The target was an MBL fold metallo-hydrolase from Paenibacillaceae: MQLYAVKFGESPFQSKYVFRDASVNEPMRIPWSYYVARYRGKNILFDVGFRDPPTAEKWGIELIDVEPEVASVVDLSSIDTVFITHSHFDHIDNIDRFPGAQIIIGHDEYEHALQNASLSVRERLLQSNVLTVKEAELFLDTFRFEVVGGHTVGSSVVYFQHDGANYAITGDECYVAENLTARRPIGVFFNTEKNEAFLKKAHGIGVIPLPFHDSGIFQTYKKVTENMVQII

The starting binder was a 120-residue nanobody: EVQLVESGGGLVQAGGSLRLSCAASGFTVSTNLMTWYRQAPGKEREWVAAILEEDLKVYADSVKGRFTISRDNSKNTVYLQMNSLKPEDTAVYYCNVLVRRSRGTRESYWGQGTQVTVSS

The site combined a helical surface of the target, including Y110, E111, L114, Q115, L119, R122, E123 and L126, with a loop at S128 and neighbouring strands carrying V130, L131, T132, E137 and F139. Numbering here is sequential along each chain and follows no antibody scheme. All structures and binding effects were computed rather than measured, and they may be mistaken.

At the start, the binder's framework residue W47 lay against target L119, R122, E123 and L126. In CDR2, L52 met target Y110 and L114, L56 met E111 and Q115, and V58 met L114 and Q115. Target R122 formed a salt bridge with binder D61 and a hydrogen bond with the backbone of binder Y59. L33 in CDR1 rested on target L126, and L98 in CDR3 on target S128. Each variant was made from and compared with the best design so far, called the reference.

The binder was changed by A50F and V58Y, both in CDR2. What followed for predicted binding was a large impairment. A50 had only grazed target L126, while V58 had sat against target L114 and Q115. With aromatic rings at both positions, the binder could not be placed reliably. Crowding against the helices was a plausible cause, though neither swap could be blamed individually.

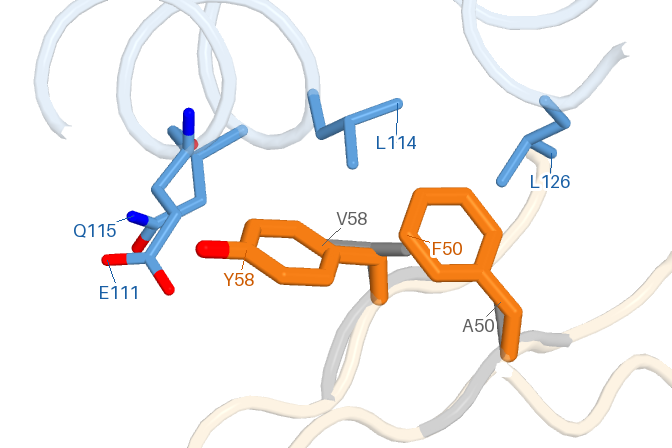
V58Y and A50F laid onto the earlier design's pose near target E111, L114, Q115 and L126, with old side chains gray, new ones orange and target residues blue. Throughout, dashed lines are the polar contacts of just the one model drawn; the text follows the consensus of the predictions, so the two can differ.

From what the model said, E54F with Y59I in CDR2 likely diminished binding greatly. E54 had made no steady contact, and Y59 had bonded to target R122 through its backbone. The variant gave no dependable complex. Isoleucine can offer the same backbone bond, so the old contacts did not explain the loss.

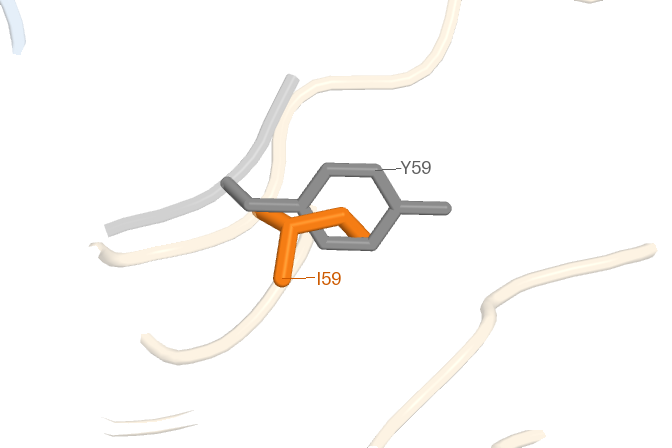
The Y59I swap, with no target residue near enough to be drawn.

For the binder in complex with the target, L33F in CDR1 was predicted to be a strongly affinity-reducing change. The leucine had made a hydrophobic contact with target L126, and with phenylalanine the binding geometry became uncertain. Both side chains are nonpolar, which suggested that the size or rigidity of the ring was the difficulty.

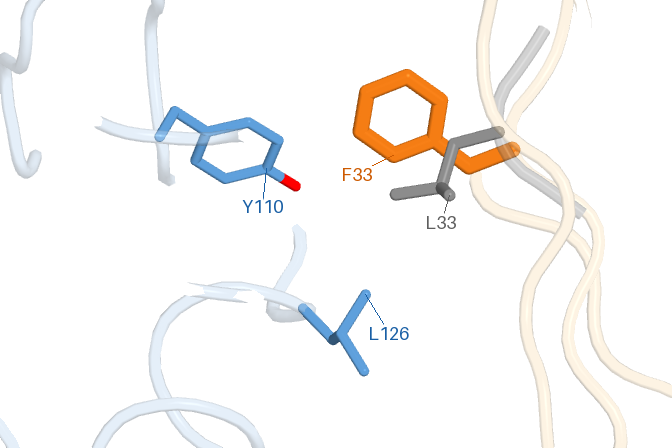
The L33F swap beside target Y110 and L126.

The binder's CDR2 was altered by L52I, and computed binding fell steeply. L52 had nestled against target Y110 and L114, whereas the isoleucine variant found no convincing placement. Isoleucine has the same volume but branches next to the backbone, so this patch appeared sensitive to side-chain shape.

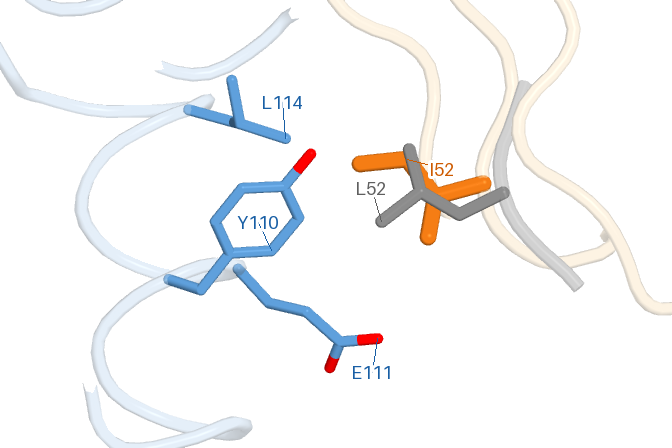
The L52I swap with target Y110, E111 and L114.

According to the model, G104Y with R106K in CDR3 likely enhanced binding by a wide margin. G104 had scarcely reached target L131, but the tyrosine lay against it and hydrogen-bonded to target E137. R106 had brushed target Y110, S128 and V130, while the lysine settled on S128 and bonded to the backbone of V130.

The unchanged binder residue R103 also engaged, gaining packing on target L131, a hydrogen bond to the T132 backbone and a salt bridge with E137. The strands thus seemed to suit a loop that could cover a leucine while offering donors to a carboxylate and to exposed backbone. The credit could not be divided between the swaps, and both entered the new reference.

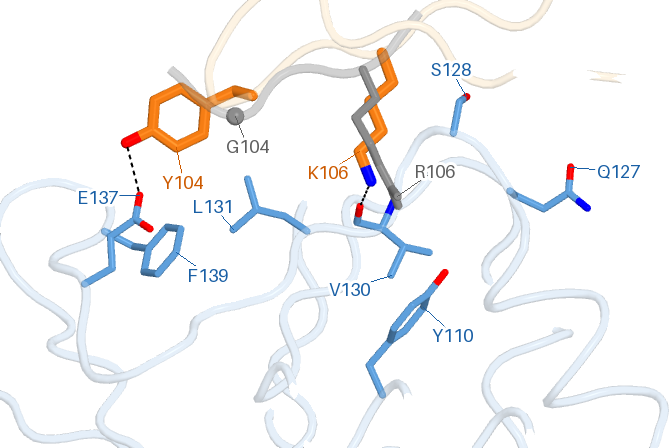
R106K and G104Y among target residues including S128, V130, L131 and E137.

In the modelled complex, L56P in CDR2 with Y104L in CDR3 was a sharply affinity-reducing pair. Proline barely reached target E111 and Q115, which L56 had covered. L104 leaned on target F139, giving up the tyrosine's contact with L131 and its bond to E137. Binder R103 lost its hold on target L131 and T132 as well. Binder V58 regained a contact with target Q115, and binder E54 no longer sat near the like-charged target E111, but these changes evidently did not offset the losses in the two loops.

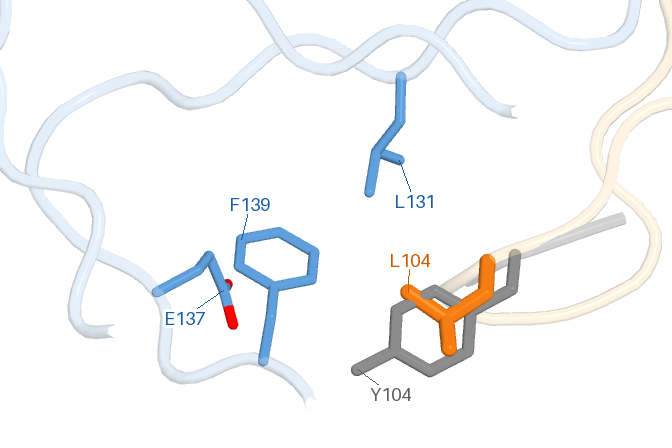
The Y104L swap with target L131, E137 and F139.

The binder was changed by L33I, with essentially no net effect on predicted binding. The isoleucine left target L126 and only skimmed Y110, while binder A50 closed onto L126, perhaps in compensation. Set beside L33F, this suggested that the position accepted another aliphatic residue of the same size more readily than a ring. The reference kept L33.

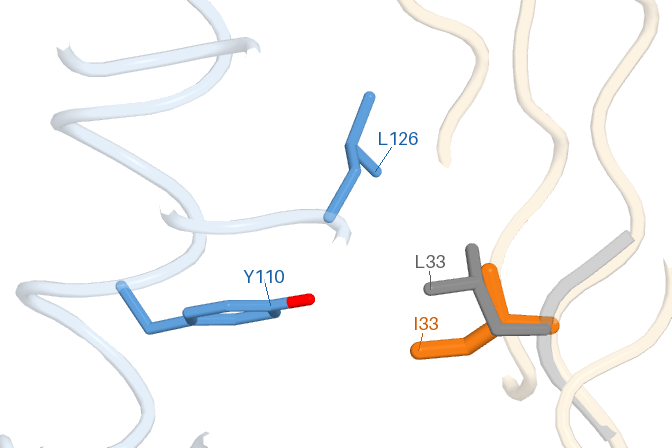
The L33I swap beside target Y110 and L126.

The model indicated that L98I in CDR3 likely left binding about the same. Isoleucine rested on target S128 as leucine had. Binder Y104 picked up a contact with target F139, while binder R103 lost its packing on target L131 and its bond to T132. These shifts may have cancelled out, and the swap was not carried forward.

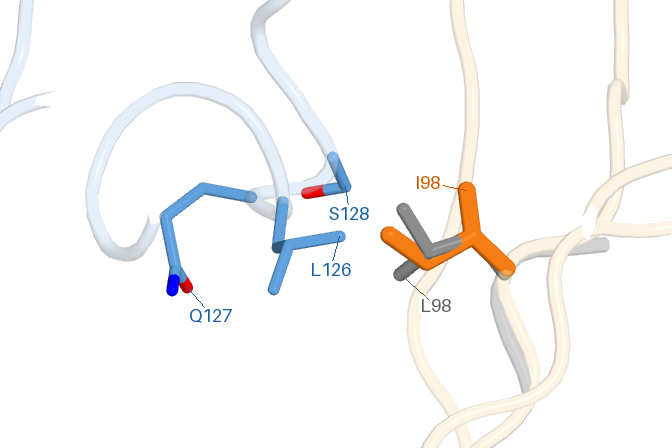
The L98I swap with target L126, Q127 and S128.

For the bound nanobody, L56K in CDR2 with R103V in CDR3 was computed to reduce affinity greatly. K56 lay against target E111 and formed a salt bridge with it, but lacked the leucine's contact with Q115. V103 merely touched target E137, without the arginine's salt bridge or its links to L131 and T132. Binder Y104 traded its bond to target E137 for one to the L138 backbone, and binder R100 took up the target T132 backbone. Stripping E137 of its polar partners was a plausible cost, although the lysine may also have contributed.

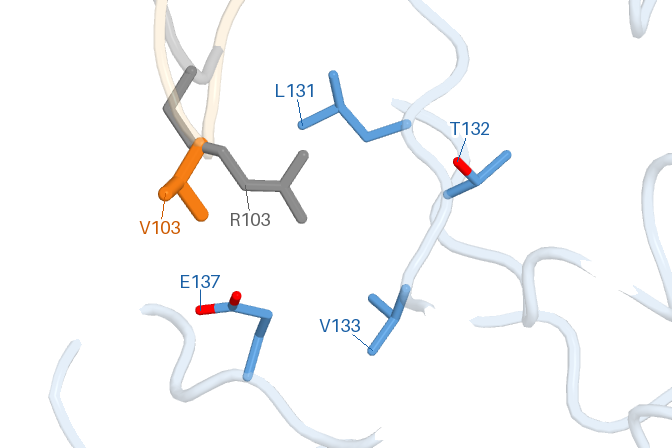
The R103V swap with target L131, T132, V133 and E137.

The binder received L56T alone, and a large predicted impairment followed. Threonine stayed against target E111 and hydrogen-bonded to it, leaving Q115 to binder V58. Farther away, binder L33 came off target L126 and binder Y59 lost its backbone bond to target R122. The shorter, polar side chain may have gained its bond at the price of shifting the binder on the helices.

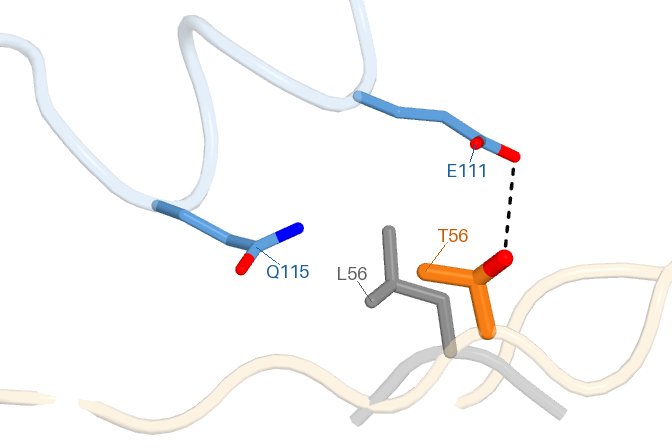
The L56T swap beside target E111 and Q115.

From what the model said, D55G in CDR2 likely enhanced binding. Neither aspartate nor glycine made steady contact with the target, so contacts did not account for the gain. Glycine may have eased the turn of the loop, or removing a negative charge may have helped a loop that faced target E111. This variant became the reference.

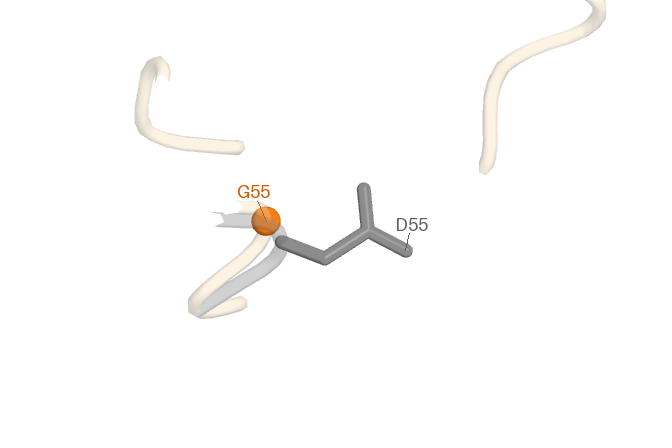
The D55G swap, with no target residue close enough to appear.

In complex with the target, the variant carrying T35I in CDR1 and L52H in CDR2 had far lower predicted affinity. T35 had been at the fringe of target L126, and L52 in this reference had lain against target Y110, E111 and L114. No trustworthy arrangement emerged after the swaps. A polar histidine may have suited the leucine's largely hydrophobic seat poorly, but T35I was not tested separately.

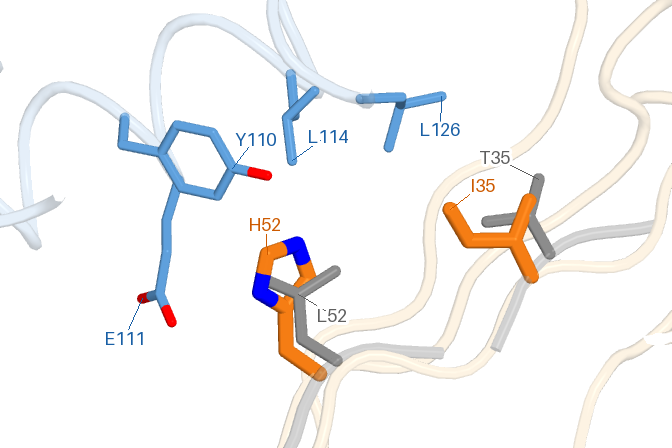
L52H and T35I with target Y110, E111, L114 and L126.

The binder was changed by L56P on its own. What followed for modelled binding was a severe impairment. Leucine's packing on target E111 and Q115 shrank to a glancing touch on E111, and binder L52 lost target Y110. A new salt bridge from binder E54 to target K134 did not make up the difference. Proline's short reach and constrained backbone probably disturbed the fit of CDR2, even with Y104 in place.

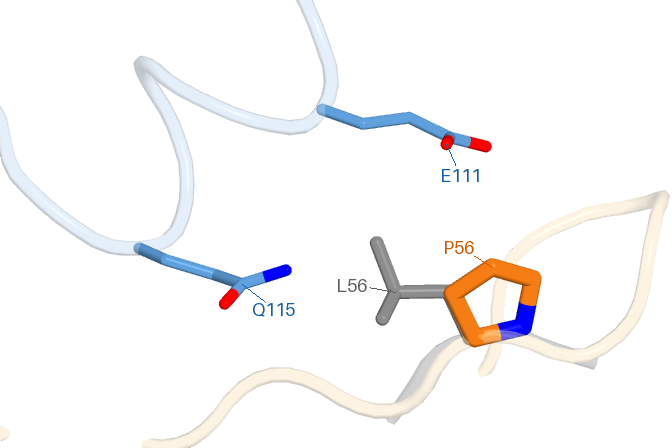
The L56P swap beside target E111 and Q115.

By the model's account, L52M with E54T in CDR2 likely diminished binding. Methionine kept the leucine's contacts with target Y110, E111 and L114. E54 had by now been hydrogen-bonding to target H107 while lying near the negative E111, and threonine bonded to E111 instead. Relieving that repulsion was not enough. The lost H107 bond or methionine's greater flexibility could have been responsible, and the reference stood.

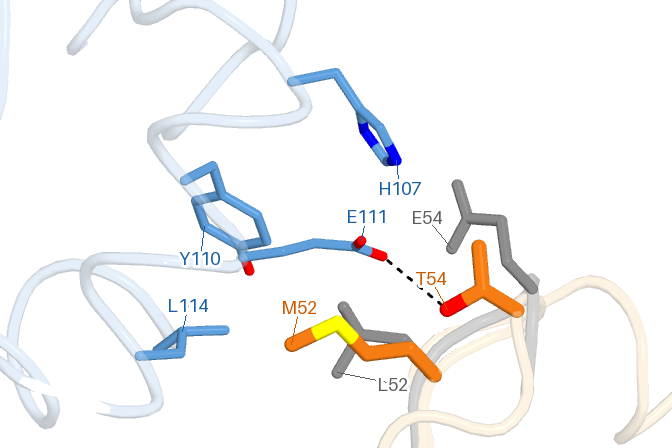
L52M and E54T with target H107, Y110, E111 and L114.

For the binder in complex with the target, V58A in CDR2 was predicted to be an affinity-enhancing change. Valine had pressed on target L114, whereas alanine only grazed L114 and Q115. Binder A50 now met target L126 and the backbone of binder K57 hydrogen-bonded to target Q115, although binder L56 gave up its own Q115 contact. The smaller side chain seemed to let its neighbours settle closer, consistent with the poor result for the pair containing V58Y. The swap was kept in the new reference.

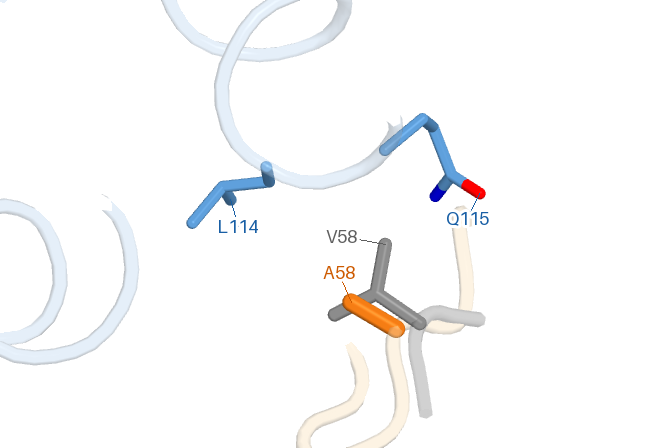
The V58A swap beside target L114 and Q115.

The binder was changed by K57R in CDR2, and expected binding stayed about level. Both residues bonded to target Q115 through the backbone, which probably explained why exchanging one positive side chain for another mattered little. The reference retained K57.

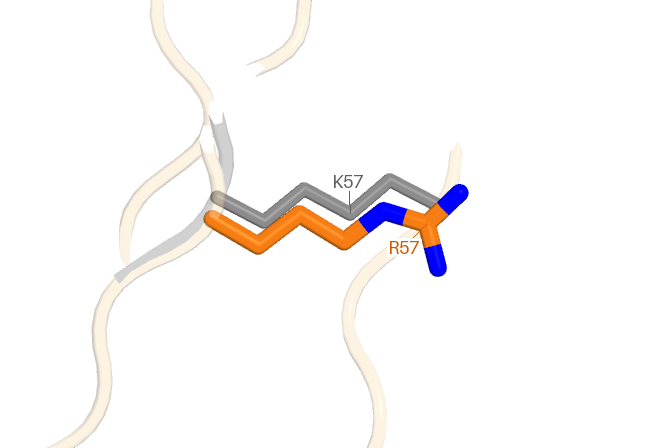
The K57R swap, with no target residue within drawing range.

The best design overall carried D55G, V58A, G104Y and R106K, and had a confidently modelled interface and far better predicted binding than the start: EVQLVESGGGLVQAGGSLRLSCAASGFTVSTNLMTWYRQAPGKEREWVAAILEEGLKAYADSVKGRFTISRDNSKNTVYLQMNSLKPEDTAVYYCNVLVRRSRYTKESYWGQGTQVTVSS

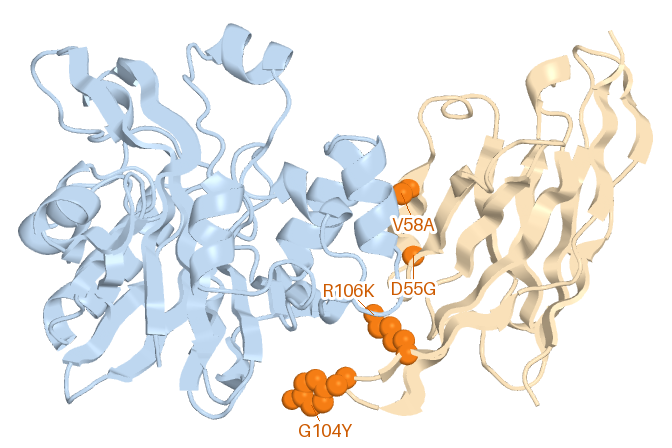
The whole final complex, with the target pale blue, the binder pale orange and the side chains that differ from the start shown as orange spheres.

The predictions favored a binder that engaged the target's helices and strands together. On the helices, they favored leucine at binder position 52 against target Y110 and L114, leucine at 56 against target E111, and a medium aliphatic residue at 33. Binder W47 and the salt bridge from D61 to target R122 persisted in the best design, though neither was varied. Small residues suited binder positions 55 and 58, and backbone bonds from K57 and Y59 reached target Q115 and R122.

On the strands, the favored binder set was a positive R103 and an aromatic, hydrogen-bonding Y104, both meeting target L131 and E137, with K106 bonding to the target V130 backbone. The predictions argued against phenylalanine at binder position 33, isoleucine at 52, and proline or threonine at 56. On the weaker evidence of paired swaps, they also discouraged aromatic bulk at 50 and 58, other replacements for L52, and aliphatic residues in place of R103 or Y104.